Engineer: The starting design is a 92-residue minibinder against the thiosulfate sulfurtransferase PspE from Eubacteriales.

Target sequence: MNICMMKAKELDYYKNEKGGILIDLRGAGEYRKDHIPGAVNVPYDTLERFAAVSDKRQLYLLYCDRGIMSLKAARRLAREGYQICALAGGLKAYREWQIYAD

Starting binder: MRERALRRIRRRLRALDGLSASEIRAFVRMARRVLRSAEGDPSPEAVRSRLRELYEGSGLSVRNFKPVFALLAFLLFSELNALRRRRRRRRR

This is the structural model for those sequences.
Amino acid sequence: MNICMMKAKELDYYKNEKGGILIDLRGAGEYRKDHIPGAVNVPYDTLERFAAVSDKRQLYLLYCDRGIMSLKAARRLAREGYQICALAGGLKAYREWQIYAD
Amino acid sequence: MRERALRRIRRRLRALDGLSASEIRAFVRMARRVLRSAEGDPSPEAVRSRLRELYEGSGLSVRNFKPVFALLAFLLFSELNALRRRRRRRRR
């Protein structure tokens, strides 16, 4: 199973055109403070339980602060048959891209 | 017991983008129905199916329903499992 790594500029395409559900893997406090619009908060330590009750055909788009945890999670879940993309560089890269694109 | 679960669910729904107060109240009502009507050991599919049925009958048209549905189904299944675990432990 190949791992989908998406760049910040591709996130809207995966969310809107591919129907991906955007998942923020950070803690609840971090999520409430700031998150990518439309994201649902599923902290990393709860992700396996979330995935176990989810439809394996649903595309999930994972991100964390810098991309390390989301890549790790994506590799693991892809081997289990889930449809996963990880955001390269995480929230940090996304915020940098937004400044550039404005 | 169920009221604490519903308070946790409401908090999580309030943290999401794009839901009005009335939409959150409607989802909490649906969650209450799922928690009250759950018998035995419902599968994740049964929880999702019941929730979808209630949503379709509600008249709501939430713009970005899929993320809300996925989260709410997970929360409901988690709360149902927690309630069963507490009942089993209490009898020991």
């Amino acid at each position: 199973m190949n791992i989908c790594m998406m760049k910040a500029k591709e996130l809207d395409y995966y969310k809107n055109e591919k129907g991906g559900i955007l998942i923020d893997l950070r803690g609840a406090g971090e999520y409430r403070k700031d998150h990518i619009p439309g994201a649902v908060n599923v902290p990393y330590d709860t992700l396996e339980r979330f995935a176990a009750v989810s439809d394996k055909r649903q595309l999930y788009l994972l991100y964390c602060d810098r991309g390390i945890m989301s890549l790790k999670a994506a590799r693991r879940l892809a081997r289990e048959g889930y449809q996963i993309c990880a955001l390269a560089g995480g929230l940090k890269a996304y915020r940098e891209w937004q400044i550039y694109a404005d | 017991m169920r009221e604490r679960a519903l308070r946790r669910i409401r908090r999580r729904l309030r943290a999401l983008d794009g839901l009005s107060a009335s939409e959150i109240r409607a989802f909490v009502r649906m969650a209450r129905r799922v928690l009250r009507s759950a018998e035995g050991d419902p599968s994740p599919e049964a929880v999702r199916s019941r929730l979808r049925e209630l949503y379709e009958g509600s008249g709501l048209s939430v713009r970005n329903f899929k993320p809300v549905f996925a989260l709410l189904a997970f929360l409901l299944f988690s709360e149902l499992n927690a309630l069963r675990r507490r009942r089993r432990r209490r009898r020991r």

How does it sit?

Analyst: All structures and outcomes here are model predictions, untested by experiment. The binder's helix 4 lays Lys66, Pro67, Ala70, Leu71, Phe74 and Phe77 across a largely hydrophobic target surface: Ile21, Val40, Arg49, Phe50 and Val53. From helix 3, Pro44 and Arg48 also meet Val53. Binder Arg12, in helix 1, and Leu16 and Asp17, in the following loop, reach the target between His35 and Asn41.

Engineer: Assume R12Q/L71M is introduced. Is binding predicted to drop?

Analyst: Yes, it is predicted to drop. Binder Arg12 hydrogen-bonds to the backbone of target Asn41, which the shorter glutamine seemingly cannot reach. Met71 rests on target Val40 as leucine does, but binder Asp17 and Pro67 lose some packing. Either mutation could contribute, and the starting design remains the incumbent.

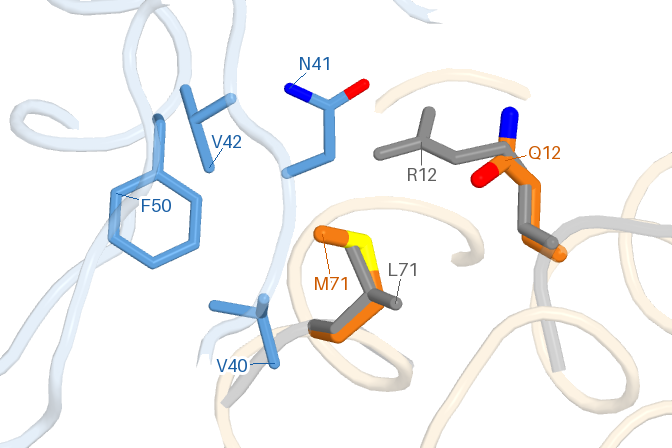
R12Q/L71M near target Val40, Asn41, Val42 and Phe50, with old side chains gray, new ones orange and target residues blue. The close-ups each come from a single predicted structure, whose polar contacts are dashed; the description keeps to bonds found in a majority of the models.

Engineer: Does D17Y/K66W leave the predicted affinity intact?

Analyst: No, it falls sharply. In the incumbent, Asp17 hydrogen-bonds to target His35 and the Gly38 backbone, while Lys66 bonds to the target's Gly19 backbone and lies against Ile21. Bulky aromatics may suit these polar sites poorly, but the variant has no reliable placement to inspect.

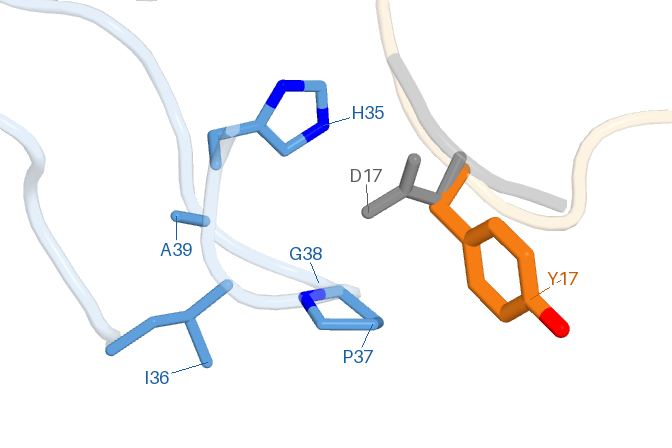
D17Y beside the target loop from His35 to Ala39.

Engineer: Is it correct to say R48A/K66F outperforms the incumbent?

Analyst: No, it is predicted to bind far worse, and its position on the target is uncertain. Alanine cannot replace the hydrogen bond from binder Arg48 to the target's Val53 backbone, nor phenylalanine the one from Lys66 to Gly19. Losing those anchors is a plausible cause.

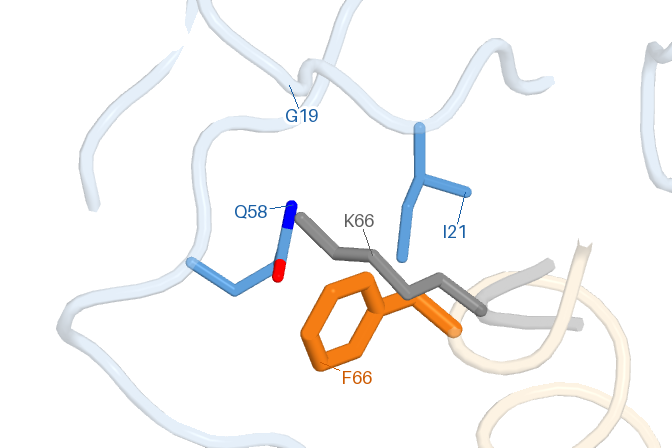
K66F with target Gly19, Ile21 and Gln58.

Engineer: If P67F/F77M were made, would binding suffer?

Analyst: Yes, badly, according to the prediction. In helix 4, Pro67 sits against target Ile21 and Phe77 against Val53. A large ring might crowd the first site and methionine might cover the second less well, but no dependable arrangement emerges to tell which.

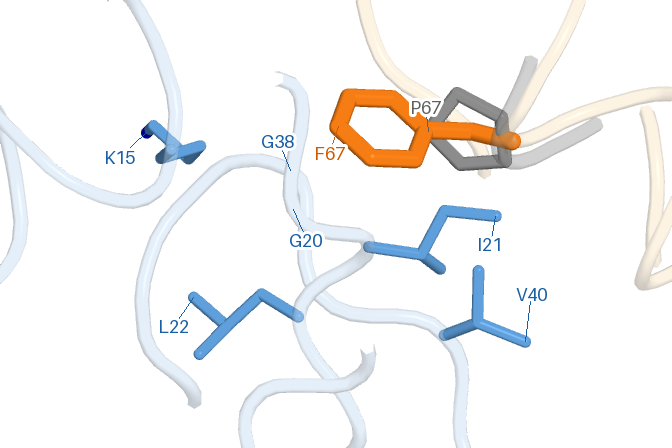
P67F near target Ile21, Gly38 and Val40.

Engineer: Would A70P/F74A tighten or loosen the grip?

Analyst: The model has it loosening greatly, and the binder sits differently. Position 70 moves from target Phe50 to Gln58. Binder Phe74 spans target Arg49, Phe50 and Val53, whereas alanine touches only Phe50. Proline can distort a helix and alanine removes much hydrophobic surface, so both are suspects.

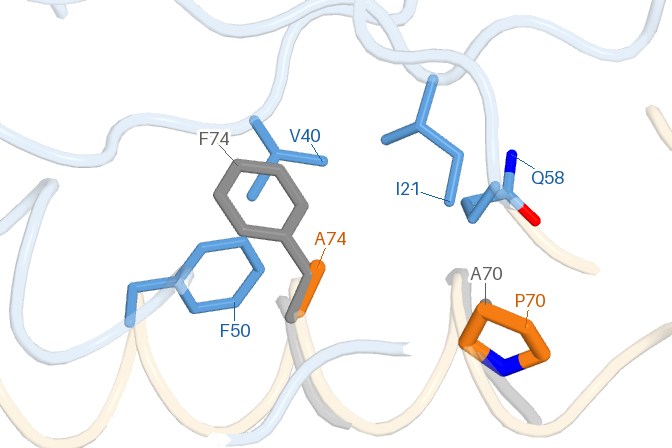
A70P/F74A with target Ile21, Val40, Phe50 and Gln58, the old binder superimposed on the new pose.

Engineer: Suppose A15Y/P44A goes in. Is binding expected to drop?

Analyst: No, it is predicted to stay level. Binder Ala15, in helix 1, only grazes target Tyr31 and His35; tyrosine leans on Arg32 instead, without evident benefit. Ala44 keeps proline's contact with target Val53. The incumbent stays.

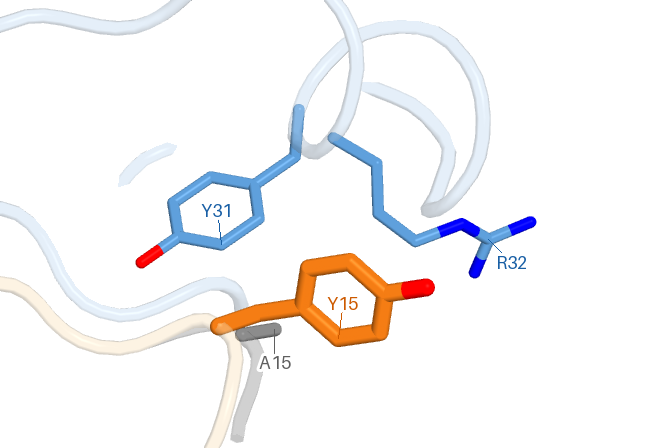
A15Y beside target Tyr31 and Arg32.

Engineer: Does S61R/S78E preserve affinity?

Analyst: Predicted affinity actually increases, making this the new incumbent. Neither binder serine has a lasting target contact. Glu78, in helix 4, now lies against target Arg49 and forms a salt bridge with it, while Arg61, in a loop, stays unengaged. The charge pair is the likelier explanation, though the mutations are not separated.

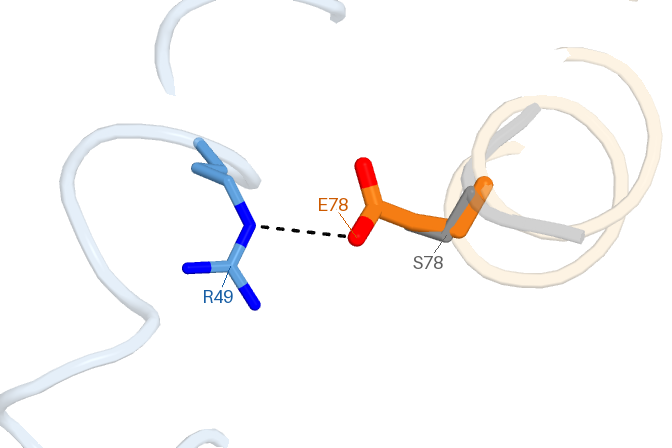
S78E beside target Arg49.

Engineer: Is it fair to say A15D/P67A beats that incumbent?

Analyst: Yes, it is predicted to bind better, and both mutations carry forward. Unlike alanine, binder Asp15 nestles against target Tyr31 and Arg32, forming a salt bridge with the arginine. Ala67 gives up proline's packing on target Ile21 and only brushes that area, while binder Asn64 gains a hydrogen bond to the target's Gly38 backbone. Charge pairing and a resettled loop may both help.

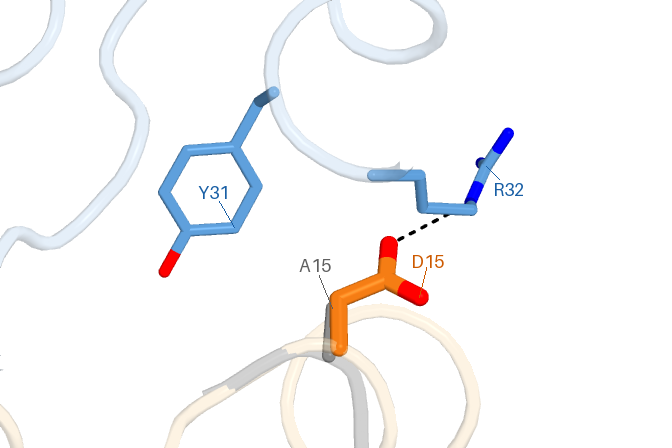
A15D beside target Tyr31 and Arg32.

Engineer: With D17E/A67V, would binding suffer?

Analyst: Yes, predicted binding weakens. Binder Glu17 still engages target His35 but loses aspartate's bond to the Gly38 backbone, and binder Asn64 lets go of Gly38 too. Val67 makes no firmer contact than alanine. Glutamate has the same charge, so its extra length may be the trouble.

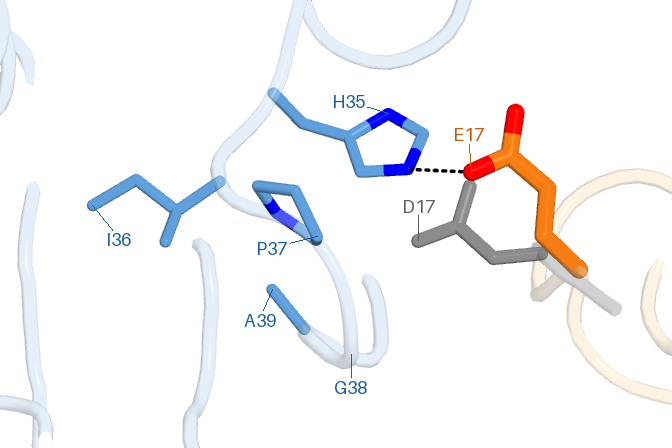
D17E beside the target loop from His35 to Ala39.

Engineer: Would L16Y/P44V tighten or loosen the hold?

Analyst: Likely neither; the prediction is about even, so the incumbent stands. Binder Tyr16 keeps leucine's contact with target Val40, extends over Gly38 and Ala39, and hydrogen-bonds to the Gly38 backbone. However, binder Asn64 loses its bond there and Asp15 leaves target Tyr31, so gains and losses may cancel. Val44 meets target Val53 as proline does.

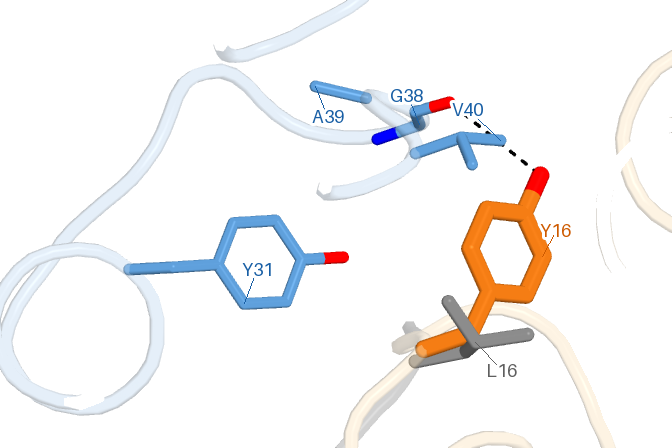
L16Y with target Tyr31, Gly38, Ala39 and Val40.

Engineer: Assume A73V alone. Is binding predicted to fall?

Analyst: No, it is predicted to rise, and this variant becomes the incumbent. Binder Ala73, in helix 4, makes no sustained contact, whereas valine reaches target Val53. Here the gain belongs to one mutation, probably because its added methyl groups extend the hydrophobic cover around Val53.

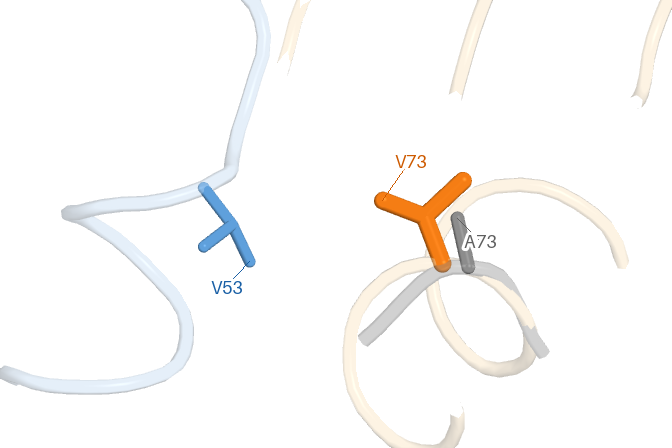
A73V beside target Val53.

Engineer: Does affinity survive R12H/F74V?

Analyst: No, computed affinity drops steeply. Binder His12 loses arginine's bond to the target's Asn41 backbone. Val74 keeps target Phe50 and Val53 but no longer reaches Arg49, and binder Val73 comes off Val53. Being hydrophobic may not suffice at position 74, though the lost arginine could share the blame.

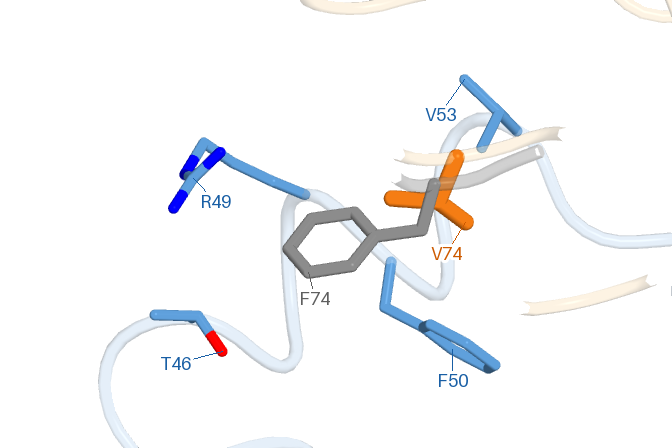
F74V with target Thr46, Arg49, Phe50 and Val53.

Engineer: Would it be accurate to say D15E/G40E outperforms the incumbent?

Analyst: No, predicted binding is on par, and neither mutation is kept. Binder Glu15 reproduces aspartate's packing and salt bridge with target Arg32, suggesting either length serves. The binder's loop position 40 stays clear of the target with either residue. Binder Glu78 loses its packing on target Arg49, at no apparent net cost.

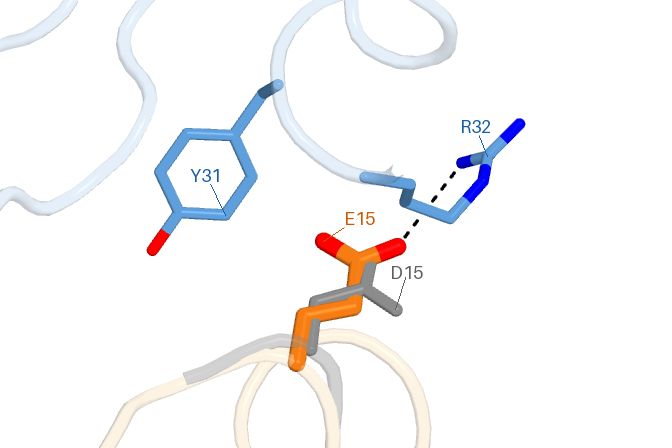
D15E beside target Tyr31 and Arg32.

Engineer: If A67W/E78D were made, would binding be hurt?

Analyst: Yes, the predicted loss is large. Binder Trp67 presses on target Ile21, Gly38 and Val40, which alanine merely skims, and the bond from binder Asn64 to Gly38 disappears. Asp78 keeps the salt bridge to target Arg49 but not glutamate's packing. Tryptophan may be wedging into a space too small for it, though the shorter acid could matter too.

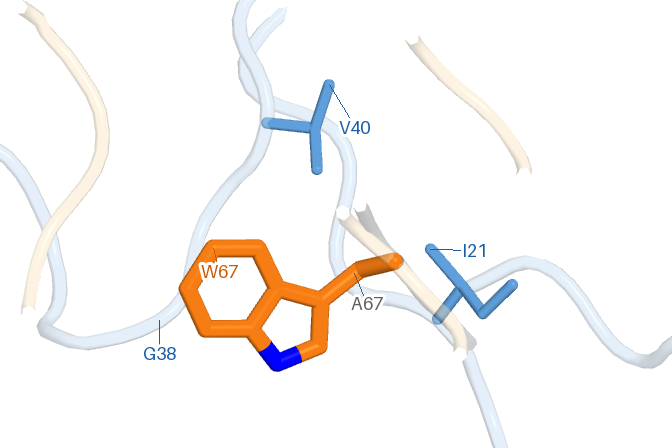
A67W with target Ile21, Gly38 and Val40.

Engineer: Does R48M/F74M strengthen or weaken the grip?

Analyst: It is expected to weaken it greatly. In the incumbent, Arg48 bonds to the target's Val53 backbone and lies against Asp55; methionine, with no hydrogen-bond donor in its side chain, just touches Val53. Met74 retains only target Phe50. Binder Phe77 and Glu78 also lose packing on Val53 and Arg49, respectively, suggesting this whole patch loosens.

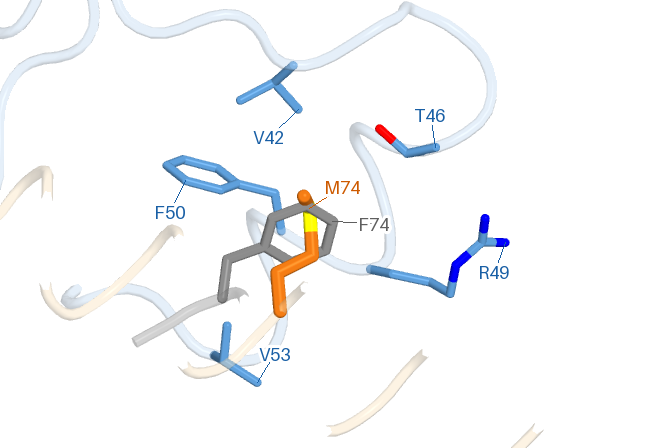
F74M with target Val42, Thr46, Arg49, Phe50 and Val53.

Engineer: Suppose D17E/R48K is introduced. Is binding predicted to decline?

Analyst: Yes, a decline is predicted, although both charges are conserved. Binder Lys48 keeps the bond to the target's Val53 backbone but leaves Asp55. Glu17 retains only its hydrogen bond to target His35, and binder Asn64 again releases Gly38. Both variants carrying D17E lose the Gly38 bonds, which points to side-chain length without proving it.

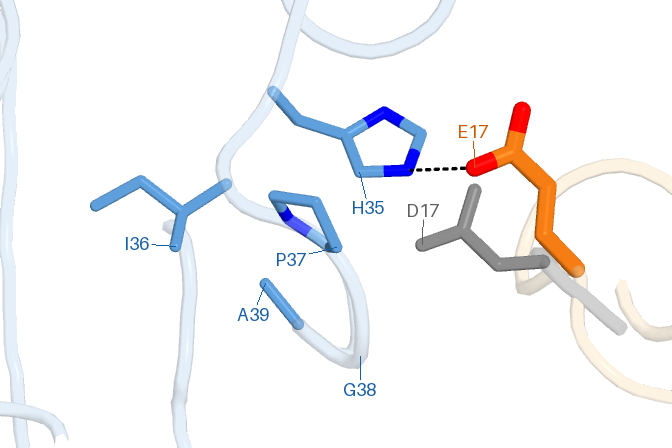
D17E with target His35, Ile36, Pro37, Gly38 and Ala39.

Engineer: Does L71M/F74M leave affinity intact?

Analyst: No, predicted affinity falls a long way. Binder Met71 holds leucine's contact with target Val40, but Met74 again keeps only Phe50, and binder Glu78 stops lying against target Arg49. The earlier variant with L71M loses less, so the missing aromatic ring is the stronger suspect.

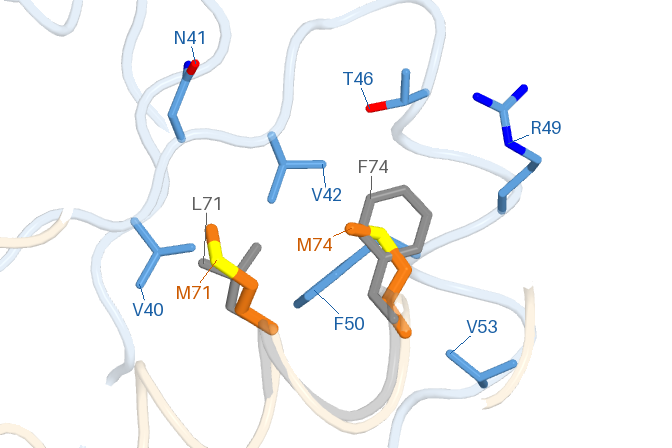
L71M/F74M with target Val40, Val42, Arg49, Phe50 and Val53.

Engineer: Which design comes out best overall?

Analyst: The one carrying A15D/S61R/P67A/A73V/S78E. It is predicted to bind far better than the starting design, with a confidently modelled interface.

Final binder: MRERALRRIRRRLRDLDGLSASEIRAFVRMARRVLRSAEGDPSPEAVRSRLRELYEGSGLRVRNFKAVFALLVFLLFEELNALRRRRRRRRR

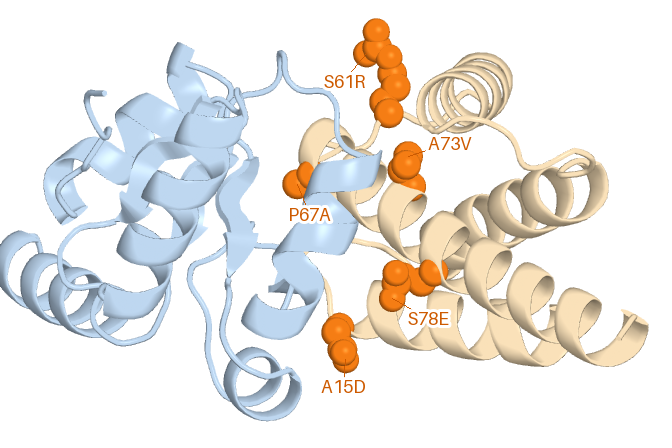
The final complex, with the target pale blue, the binder pale orange and side chains that differ from the start as orange spheres.

Engineer: So what does this target want from a binder?

Analyst: The predictions favor a hydrophobic helix face over the target's Val40, Phe50 and Val53, built from binder Ala70, Leu71, Val73, Phe74 and Phe77. Phe74 looks central: every variant replacing it fares far worse, though always alongside another mutation. Around that core, they favor acids facing the target's arginines, with aspartate or glutamate at binder position 15 for Arg32 and glutamate at 78 for Arg49.

They also favor keeping the hydrogen bonds to the target's backbone, from binder Arg12 to Asn41, Asp17 and Asn64 to Gly38, Arg48 to Val53, and Lys66 to Gly19. Binder position 16 appears to accept leucine or tyrosine, and 44 various small nonpolar residues. The predictions argue against bulk at 66 or 67, proline at 70, anything longer than aspartate at 17, and shorter or uncharged replacements for Arg12 and Arg48, with the caution that all these warnings come from paired mutations.